Biochemist: How does a small protein grip a surface where water-loving carboxylates lie beside tyrosine rings and oily side chains? That is the problem posed by this site on a response regulator from Larkinella.

The target sequence, possibly a single domain, is: MSLVKSKTNTNRLRNARILIVEDNSDHLVLITKAIQQSFTGVESVMVTDEHAAINYLRECVQTGVRLPQLILLDLYLPERQNGWNLLKMIKSHTPEISQIPVVIFSNSDHHEDITESYDLGVTSYVVKPINYDEWVDYFQTLKDYWWETVSLPDSRSTY

The starting minibinder, 85 residues long, is: SPPGFGNYPPGSPEERSLMRSLFIQVMLAHRLAKRPLSEEELMERALEIFDEVVEYHPKLSPEEIERLKREFERGARELIRRLLQ

Modelled complex:
Amino acid sequence: MSLVKSKTNTNRLRNARILIVEDNSDHLVLITKAIQQSFTGVESVMVTDEHAAINYLRECVQTGVRLPQLILLDLYLPERQNGWNLLKMIKSHTPEISQIPVVIFSNSDHHEDITESYDLGVTSYVVKPINYDEWVDYFQTLKDYWWETVSLPDSRSTY
Amino acid sequence: SPPGFGNYPPGSPEERSLMRSLFIQVMLAHRLAKRPLSEEELMERALEIFDEVVEYHPKLSPEEIERLKREFERGARELIRRLLQ
Repeated sequence: MSLVKSKTNTNRLRNARILIVEDNSDHLVLITKAIQQSFTGVESVMVTDEHAAINYLRECVQTGVRLPQLILLDLYLPERQNGWNLLKMIKSHTPEISQIPVVIFSNSDHHEDITESYDLGVTSYVVKPINYDEWVDYFQTLKDYWWETVSLPDSRSTY
Repeated sequence: SPPGFGNYPPGSPEERSLMRSLFIQVMLAHRLAKRPLSEEELMERALEIFDEVVEYHPKLSPEEIERLKREFERGARELIRRLLQ
């Protein structure tokens, strides 16, 4: 697998949008703060349930507003069936929505939760760290991976 | 059709998603290291990460795991060299 270097990461970061789906208001504050500390200029859109999330995504498509480049999803919204419903709705949707990377960011370290999430096609499953500094480190890593100059092996469309 | 996501063909969106997850975790391991790690030390950690993640993918066949590990090892070494520059 070859690495491909991106020339435009800083400009993409300035216009980046992340959809955050989290029903815990304290965790929404922490996530937002950590994202702001990691990369300024990223727009965070916050919703608290699966219906608001899917309606937001559909509205983006319907009105021509750009879609988020990443969905950060707590599996328990407040129950895991709510998170499963959203994930299934995203991944079964049209390509412009279903191809958005989904990262689970959840307190659950239950093996079944992690396994089922990957089976449904999430990009990554992250158990929420105890320390806030680790949240910042994680979001800095996401910035470095998706929006910065460190080129990673990416998927080229090959026949 | 609703997904059965246990199949990771070469070049597929599923393979790309898995590789991205693995590379993010290698980058995080590098960031959290308490001391500078050598290329080989970070590569050893990367392979541990691969084994941990694969345990959450019970639908992968042994043949798929072997192929994915070879592909991951190659990409991870390139990533690690860039991280250590």

Structural biologist: It has to cover the nonpolar parts without leaving buried polar groups short of partners. All the structures and binding changes here are computed predictions, not observations. Each variant is made from the best design so far, the parent, and compared with it.

Biochemist: In the binder's first helix, L32 rests against the target's D137. How does L32->K stack up against the parent?

Structural biologist: Ahead of it in predicted binding, so this becomes the parent. The lysine still lies against D137 and adds a salt bridge to the target's E134. Its methylenes probably stand in for leucine, while its charged tip suits the acidic surroundings.

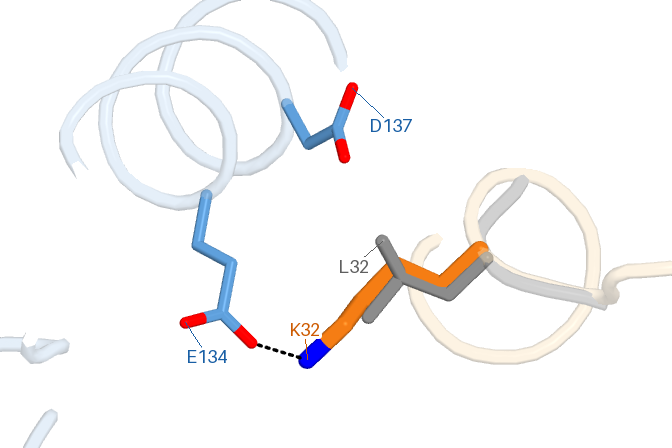
L32->K, with the old side chain in gray, the new one in orange, and target residues E134 and D137 in blue. Throughout, dashed lines are the polar contacts of just the one model drawn; the text counts only contacts that most of the models share.

Biochemist: E55, in the binder's second helix, hydrogen-bonds through its backbone to the target's H111. Does E55->S compromise binding?

Structural biologist: No, it is predicted to match the parent, which stays. Serine only grazes H111, and the binder shifts, gaining and losing contacts elsewhere. The glutamate side chain seems to contribute little.

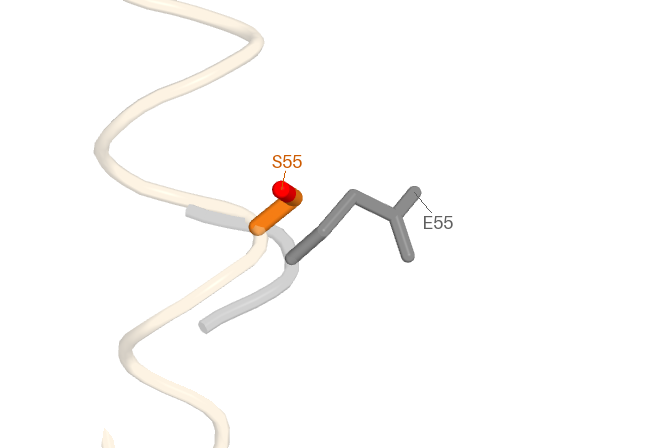
E55->S, with no target residue near enough to be drawn.

Biochemist: F23, in the first helix, contacts the target's Y159. With F23->Y, would the binder hold on more firmly?

Structural biologist: No, about as firmly as before in the model, so phenylalanine stays. The tyrosine just brushes the target's Y145, and its hydroxyl apparently finds no useful partner.

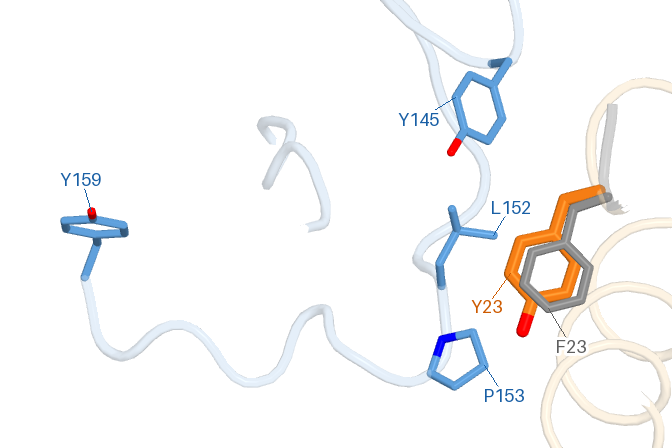
F23->Y with target residues Y145, L152, P153 and Y159.

Biochemist: The binder's loop residue N7 has no steady contact with the target. Is it correct to say that N7->Q outperforms the parent?

Structural biologist: Yes, it is predicted to bind better, and it is carried forward. Glutamine hydrogen-bonds to the backbone of the target's Y118, plausibly because the extra methylene extends the amide's reach. Other contacts change too: the binder's S21, for instance, trades its hydrogen bond with Y118 for one with the target's S124.

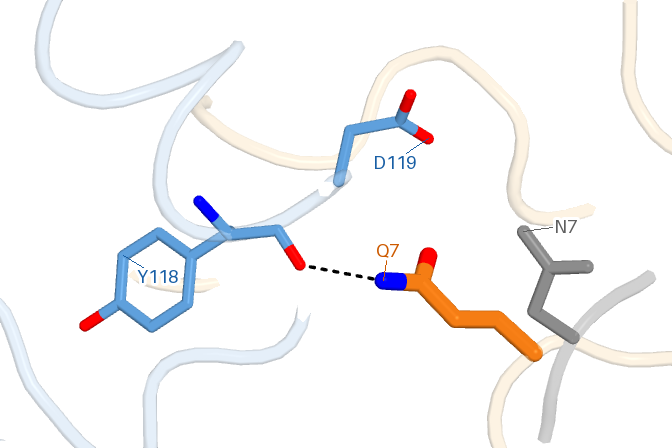
N7->Q with target residues Y118 and D119.

Biochemist: R31, in the binder's first helix, lies along the target's D137 and Q140, hydrogen-bonds to T141 and forms a salt bridge with D144. How does R31->A compare with the parent?

Structural biologist: Far behind it in predicted binding. No reliable bound arrangement emerges for this variant. A methyl group offers neither arginine's charge nor its hydrogen-bond donors, so the substitution probably removes an anchor.

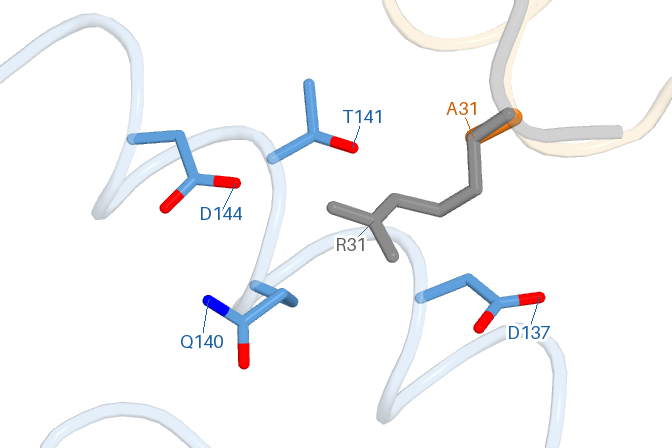
R31->A with target residues D137, Q140, T141 and D144.

Biochemist: One helical turn away, the binder's L28 nestles against the target's D137, Y138 and T141. Does L28->A compromise binding?

Structural biologist: Yes, severely, according to the prediction. Alanine keeps only a faint touch on T141, and the binder moves, with its S21 losing contacts at the target's T123 and S124. Leucine's bulk likely seats the binder's helix against the target's.

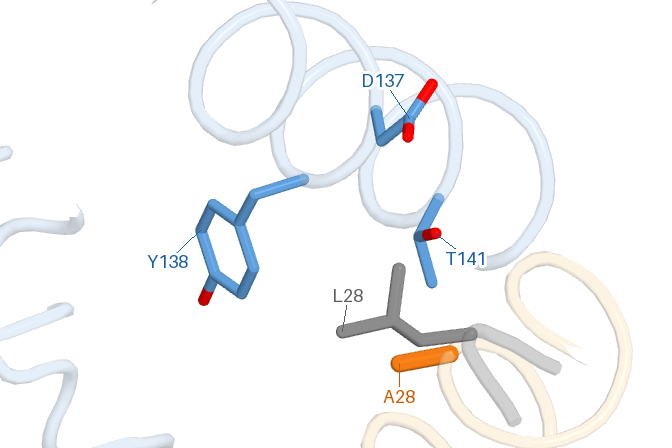
L28->A with target residues D137, Y138 and T141.

Biochemist: Back in the loop, the parent's Q7 bonds to the backbone of the target's Y118. Would Q7->Y give a firmer hold?

Structural biologist: No, the computed hold is less firm, so glutamine stays. Tyrosine finds no lasting contact, and the binder shifts, bringing its F5 against the target's D119 and L120. Since asparagine also lacks the backbone bond, the position seems to need a flexible polar group of suitable length.

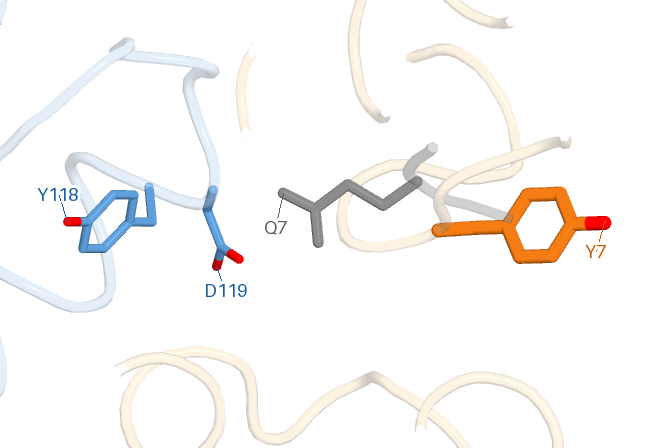
Q7->Y with target residues Y118 and D119.

Biochemist: P13, early in the binder's first helix, only skims the target's Q99. Is it fair to say that P13->A outperforms the parent?

Structural biologist: No, predicted performance is on par, and the parent is kept. Alanine has no stable contact with the target, which suggests that this position is peripheral.

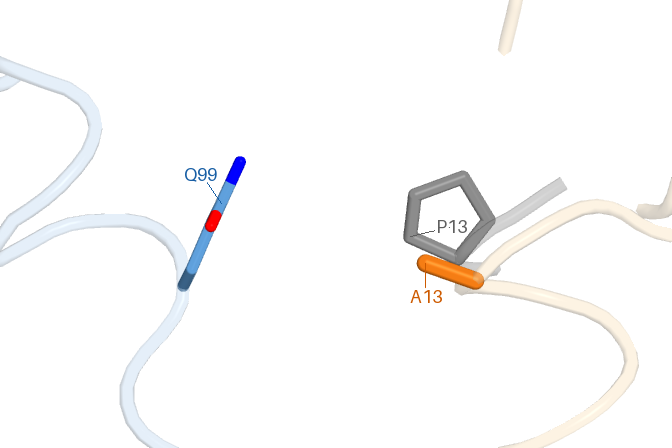
P13->A with target residue Q99.

Biochemist: K59, in the loop after the binder's second helix, leans on the target's D119 and forms a salt bridge with it. Where does K59->H stand against the parent?

Structural biologist: Behind it in modelled binding. Histidine hardly reaches D119, and the binder's S21 also loses its hydrogen bond to the target's S124. Being shorter and mostly uncharged at neutral pH, histidine is probably a poor partner for that carboxylate.

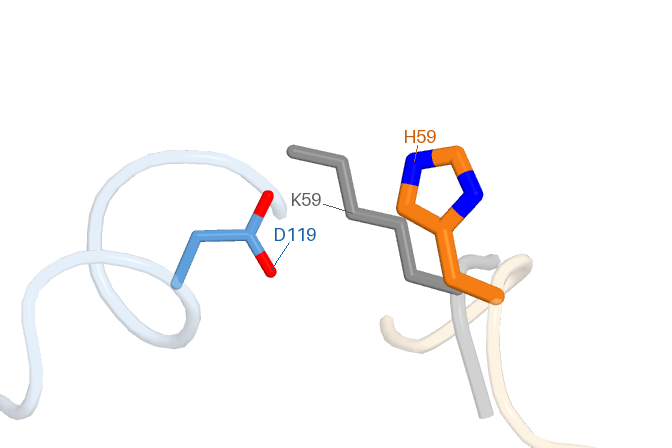
K59->H with target residue D119.

Biochemist: Y56, in the binder's second helix, sits against the target's H111, I114 and Y118. Does Y56->H weaken binding?

Structural biologist: Yes, the predicted loss is large. Histidine keeps H111 and I114 but loses Y118, and the salt bridge from the binder's K59 to the target's D119 goes too. The smaller, more polar ring seems unable to span the patch.

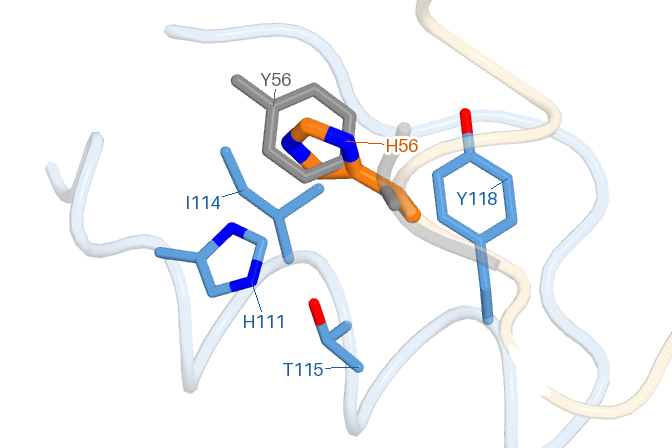
Y56->H with target residues H111, I114, T115 and Y118.

Biochemist: The parent still has K59 paired with the target's D119. Would it hold more firmly with K59->R?

Structural biologist: No, it is expected to hold about as firmly, and lysine stays. Arginine preserves the salt bridge. Taken with the histidine variant, this suggests that a positive charge on a long side chain is what matters here.

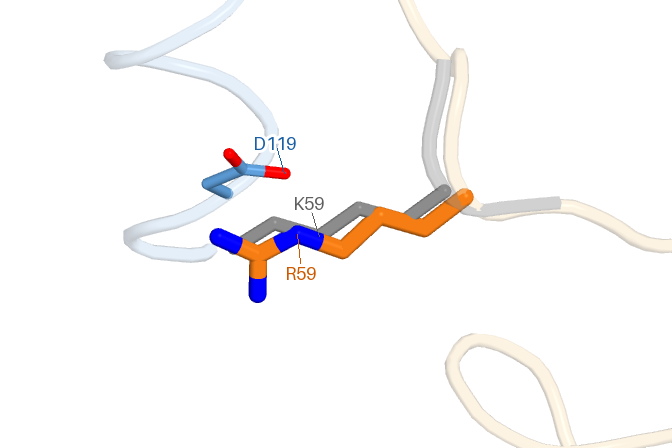
K59->R with target residue D119.

Biochemist: M27, in the binder's first helix, lies across the target's D144 and Y145. Is it correct that M27->Y outperforms the parent?

Structural biologist: No, it underperforms by a wide margin in the prediction. Tyrosine contacts the target's T141 and D144 and even hydrogen-bonds to D144, but the contact with Y145 is gone. Flexible methionine may fit against that ring in a way a rigid aromatic cannot, and a new hydrogen bond need not repay the cost of stripping water from a carboxylate.

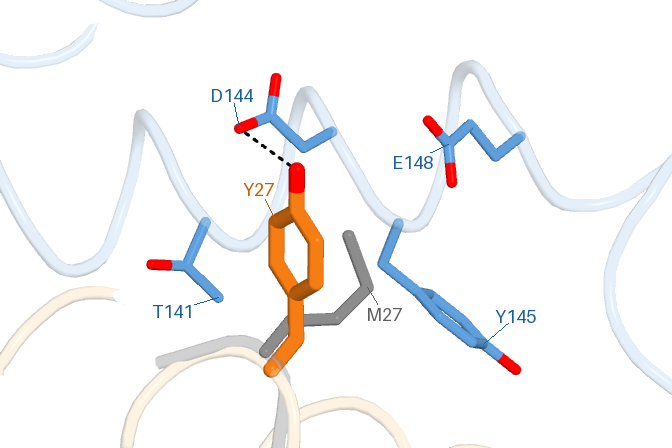
M27->Y with target residues T141, D144, Y145 and E148.

Biochemist: Return to the binder's Y56, touching the target's H111, I114 and Y118. How does Y56->I stack up?

Structural biologist: Far behind the parent in computed binding. Isoleucine retains only Y118, the binder shifts, and its P58 comes away from the target's T115. Histidine and isoleucine each cover just part of the patch, so tyrosine's breadth probably matters more than hydrophobicity alone.

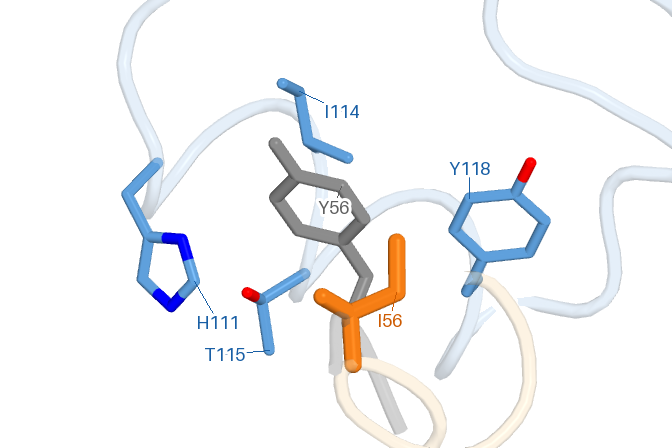
Y56->I with target residues H111, I114, T115 and Y118.

Biochemist: I24, in the binder's first helix, is tucked against the target's L142 and Y145. Does I24->A compromise binding?

Structural biologist: Yes, predicted binding falls sharply. The variant cannot be placed on the target with confidence, so its contacts are unknown. The likely cause is the loss of nonpolar bulk in the middle of the interface.

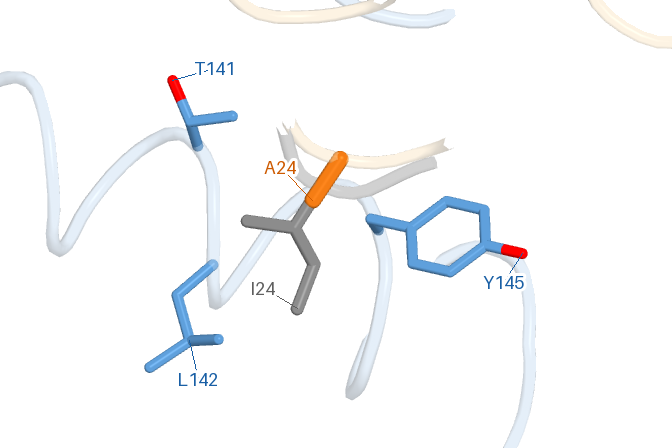
I24->A with target residues T141, L142 and Y145.

Biochemist: R82, in the binder's third helix, touches the target's L152. Would R82->G tighten the hold?

Structural biologist: No, the modelled hold is about the same, and the parent is unchanged. Glycine makes no persistent contact, and the binder settles differently. The contact with L152 appears dispensable.

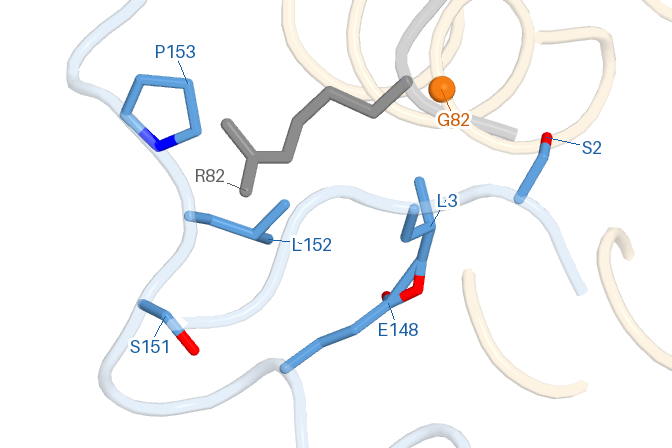
R82->G with target residues S2, L3, E148, S151, L152 and P153.

Biochemist: Q25, in the binder's first helix, makes only glancing contact with the target's S124. Is it correct to say that Q25->R outperforms the parent?

Structural biologist: Yes, it does in the prediction, and it becomes the parent. Arginine hydrogen-bonds to S124 and to the backbone of Y125 on the same target strand, while the binder's S21 lets go of S124. Its length and donor-rich tip probably engage that strand better, even with no salt bridge involved.

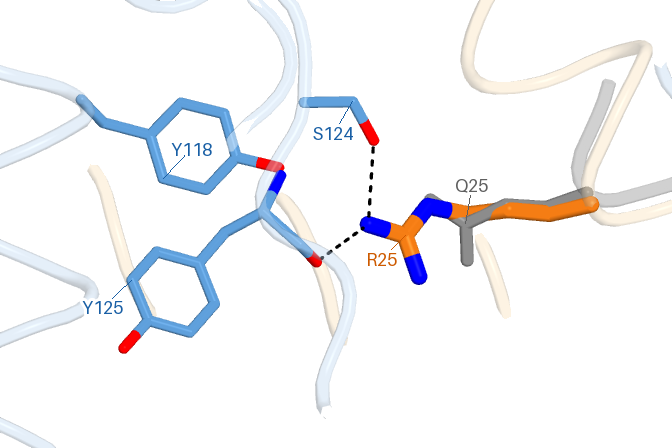
Q25->R with target residues Y118, S124 and Y125.

Biochemist: In this parent, R31 still contacts the target's D137 and Q140 and bonds to T141 and D144. How does R31->H measure up?

Structural biologist: Far behind in predicted binding. Histidine touches and hydrogen-bonds to D137, and the binder's S21 regains its bond to the target's S124, but the links to Q140, T141 and D144 are lost. Histidine presumably lacks the reach and charge to maintain them.

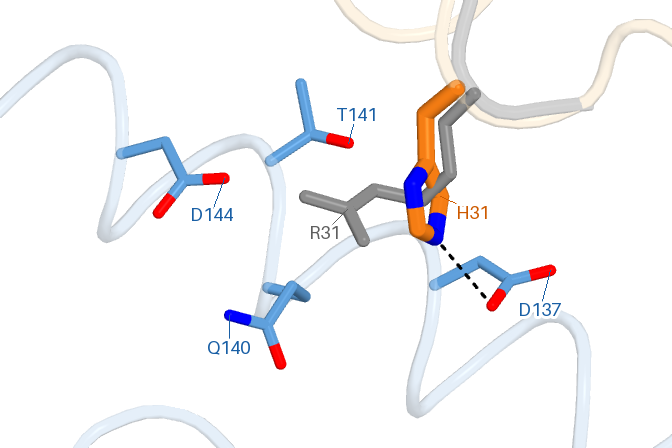
R31->H with target residues D137, Q140, T141 and D144.

Biochemist: And if that same arginine, with its salt bridge to the target's D144, is cut back now that the binder carries R25? Does R31->A compromise binding?

Structural biologist: Yes, the predicted loss is again large, and again no dependable bound structure emerges. The added bonds to the target's strand apparently cannot make up for losing R31.

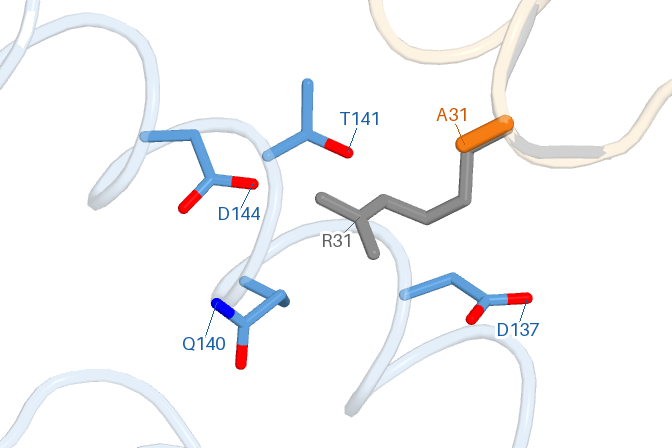
R31->A, laid onto the earlier design's pose, with target residues D137, Q140, T141 and D144.

Biochemist: Which design comes out best overall?

Structural biologist: The one carrying N7->Q/Q25->R/L32->K. It is predicted to bind far better than the starting design, and its interface is modelled with confidence.

Its sequence is: SPPGFGQYPPGSPEERSLMRSLFIRVMLAHRKAKRPLSEEELMERALEIFDEVVEYHPKLSPEEIERLKREFERGARELIRRLLQ

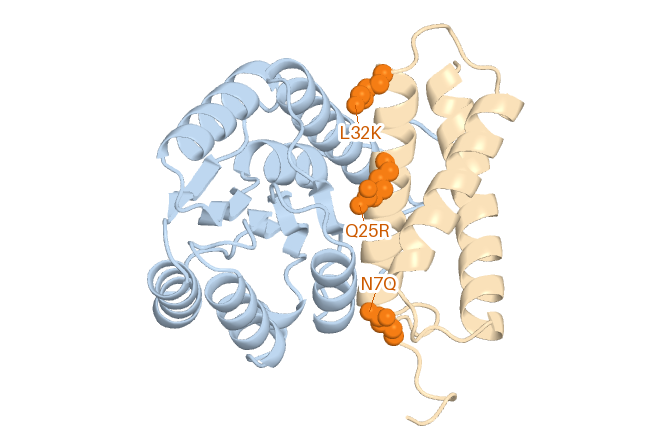
The whole final complex, with the target in pale blue, the binder in pale orange and the side chains that differ from the start as orange spheres.

Biochemist: So what does this target want from a binder?

Structural biologist: The predictions favor a helix with a nonpolar face flanked by positive charge. The binder's I24, M27 and L28 supply nonpolar bulk against the target helix that runs through D137, T141 and Y145. Beside them, the binder's R31 reaches the target's T141 and D144, and a lysine at binder position 32 pairs with the target's E134.

On the other part of the site, they favor a broad aromatic at binder position 56, spanning the target's H111, I114 and Y118, and lysine or arginine at position 59 for the target's D119. They also favor polar side chains long enough to reach the target's backbone: glutamine at position 7 for Y118, and arginine at position 25 for Y125.

They argue against trimming binder positions 24, 28 or 31 to alanine, putting histidine at 31, 56 or 59, using isoleucine at 56, or placing tyrosine at 7 or 27. The substitutions tried at 13, 23, 55 and 82 make little predicted difference.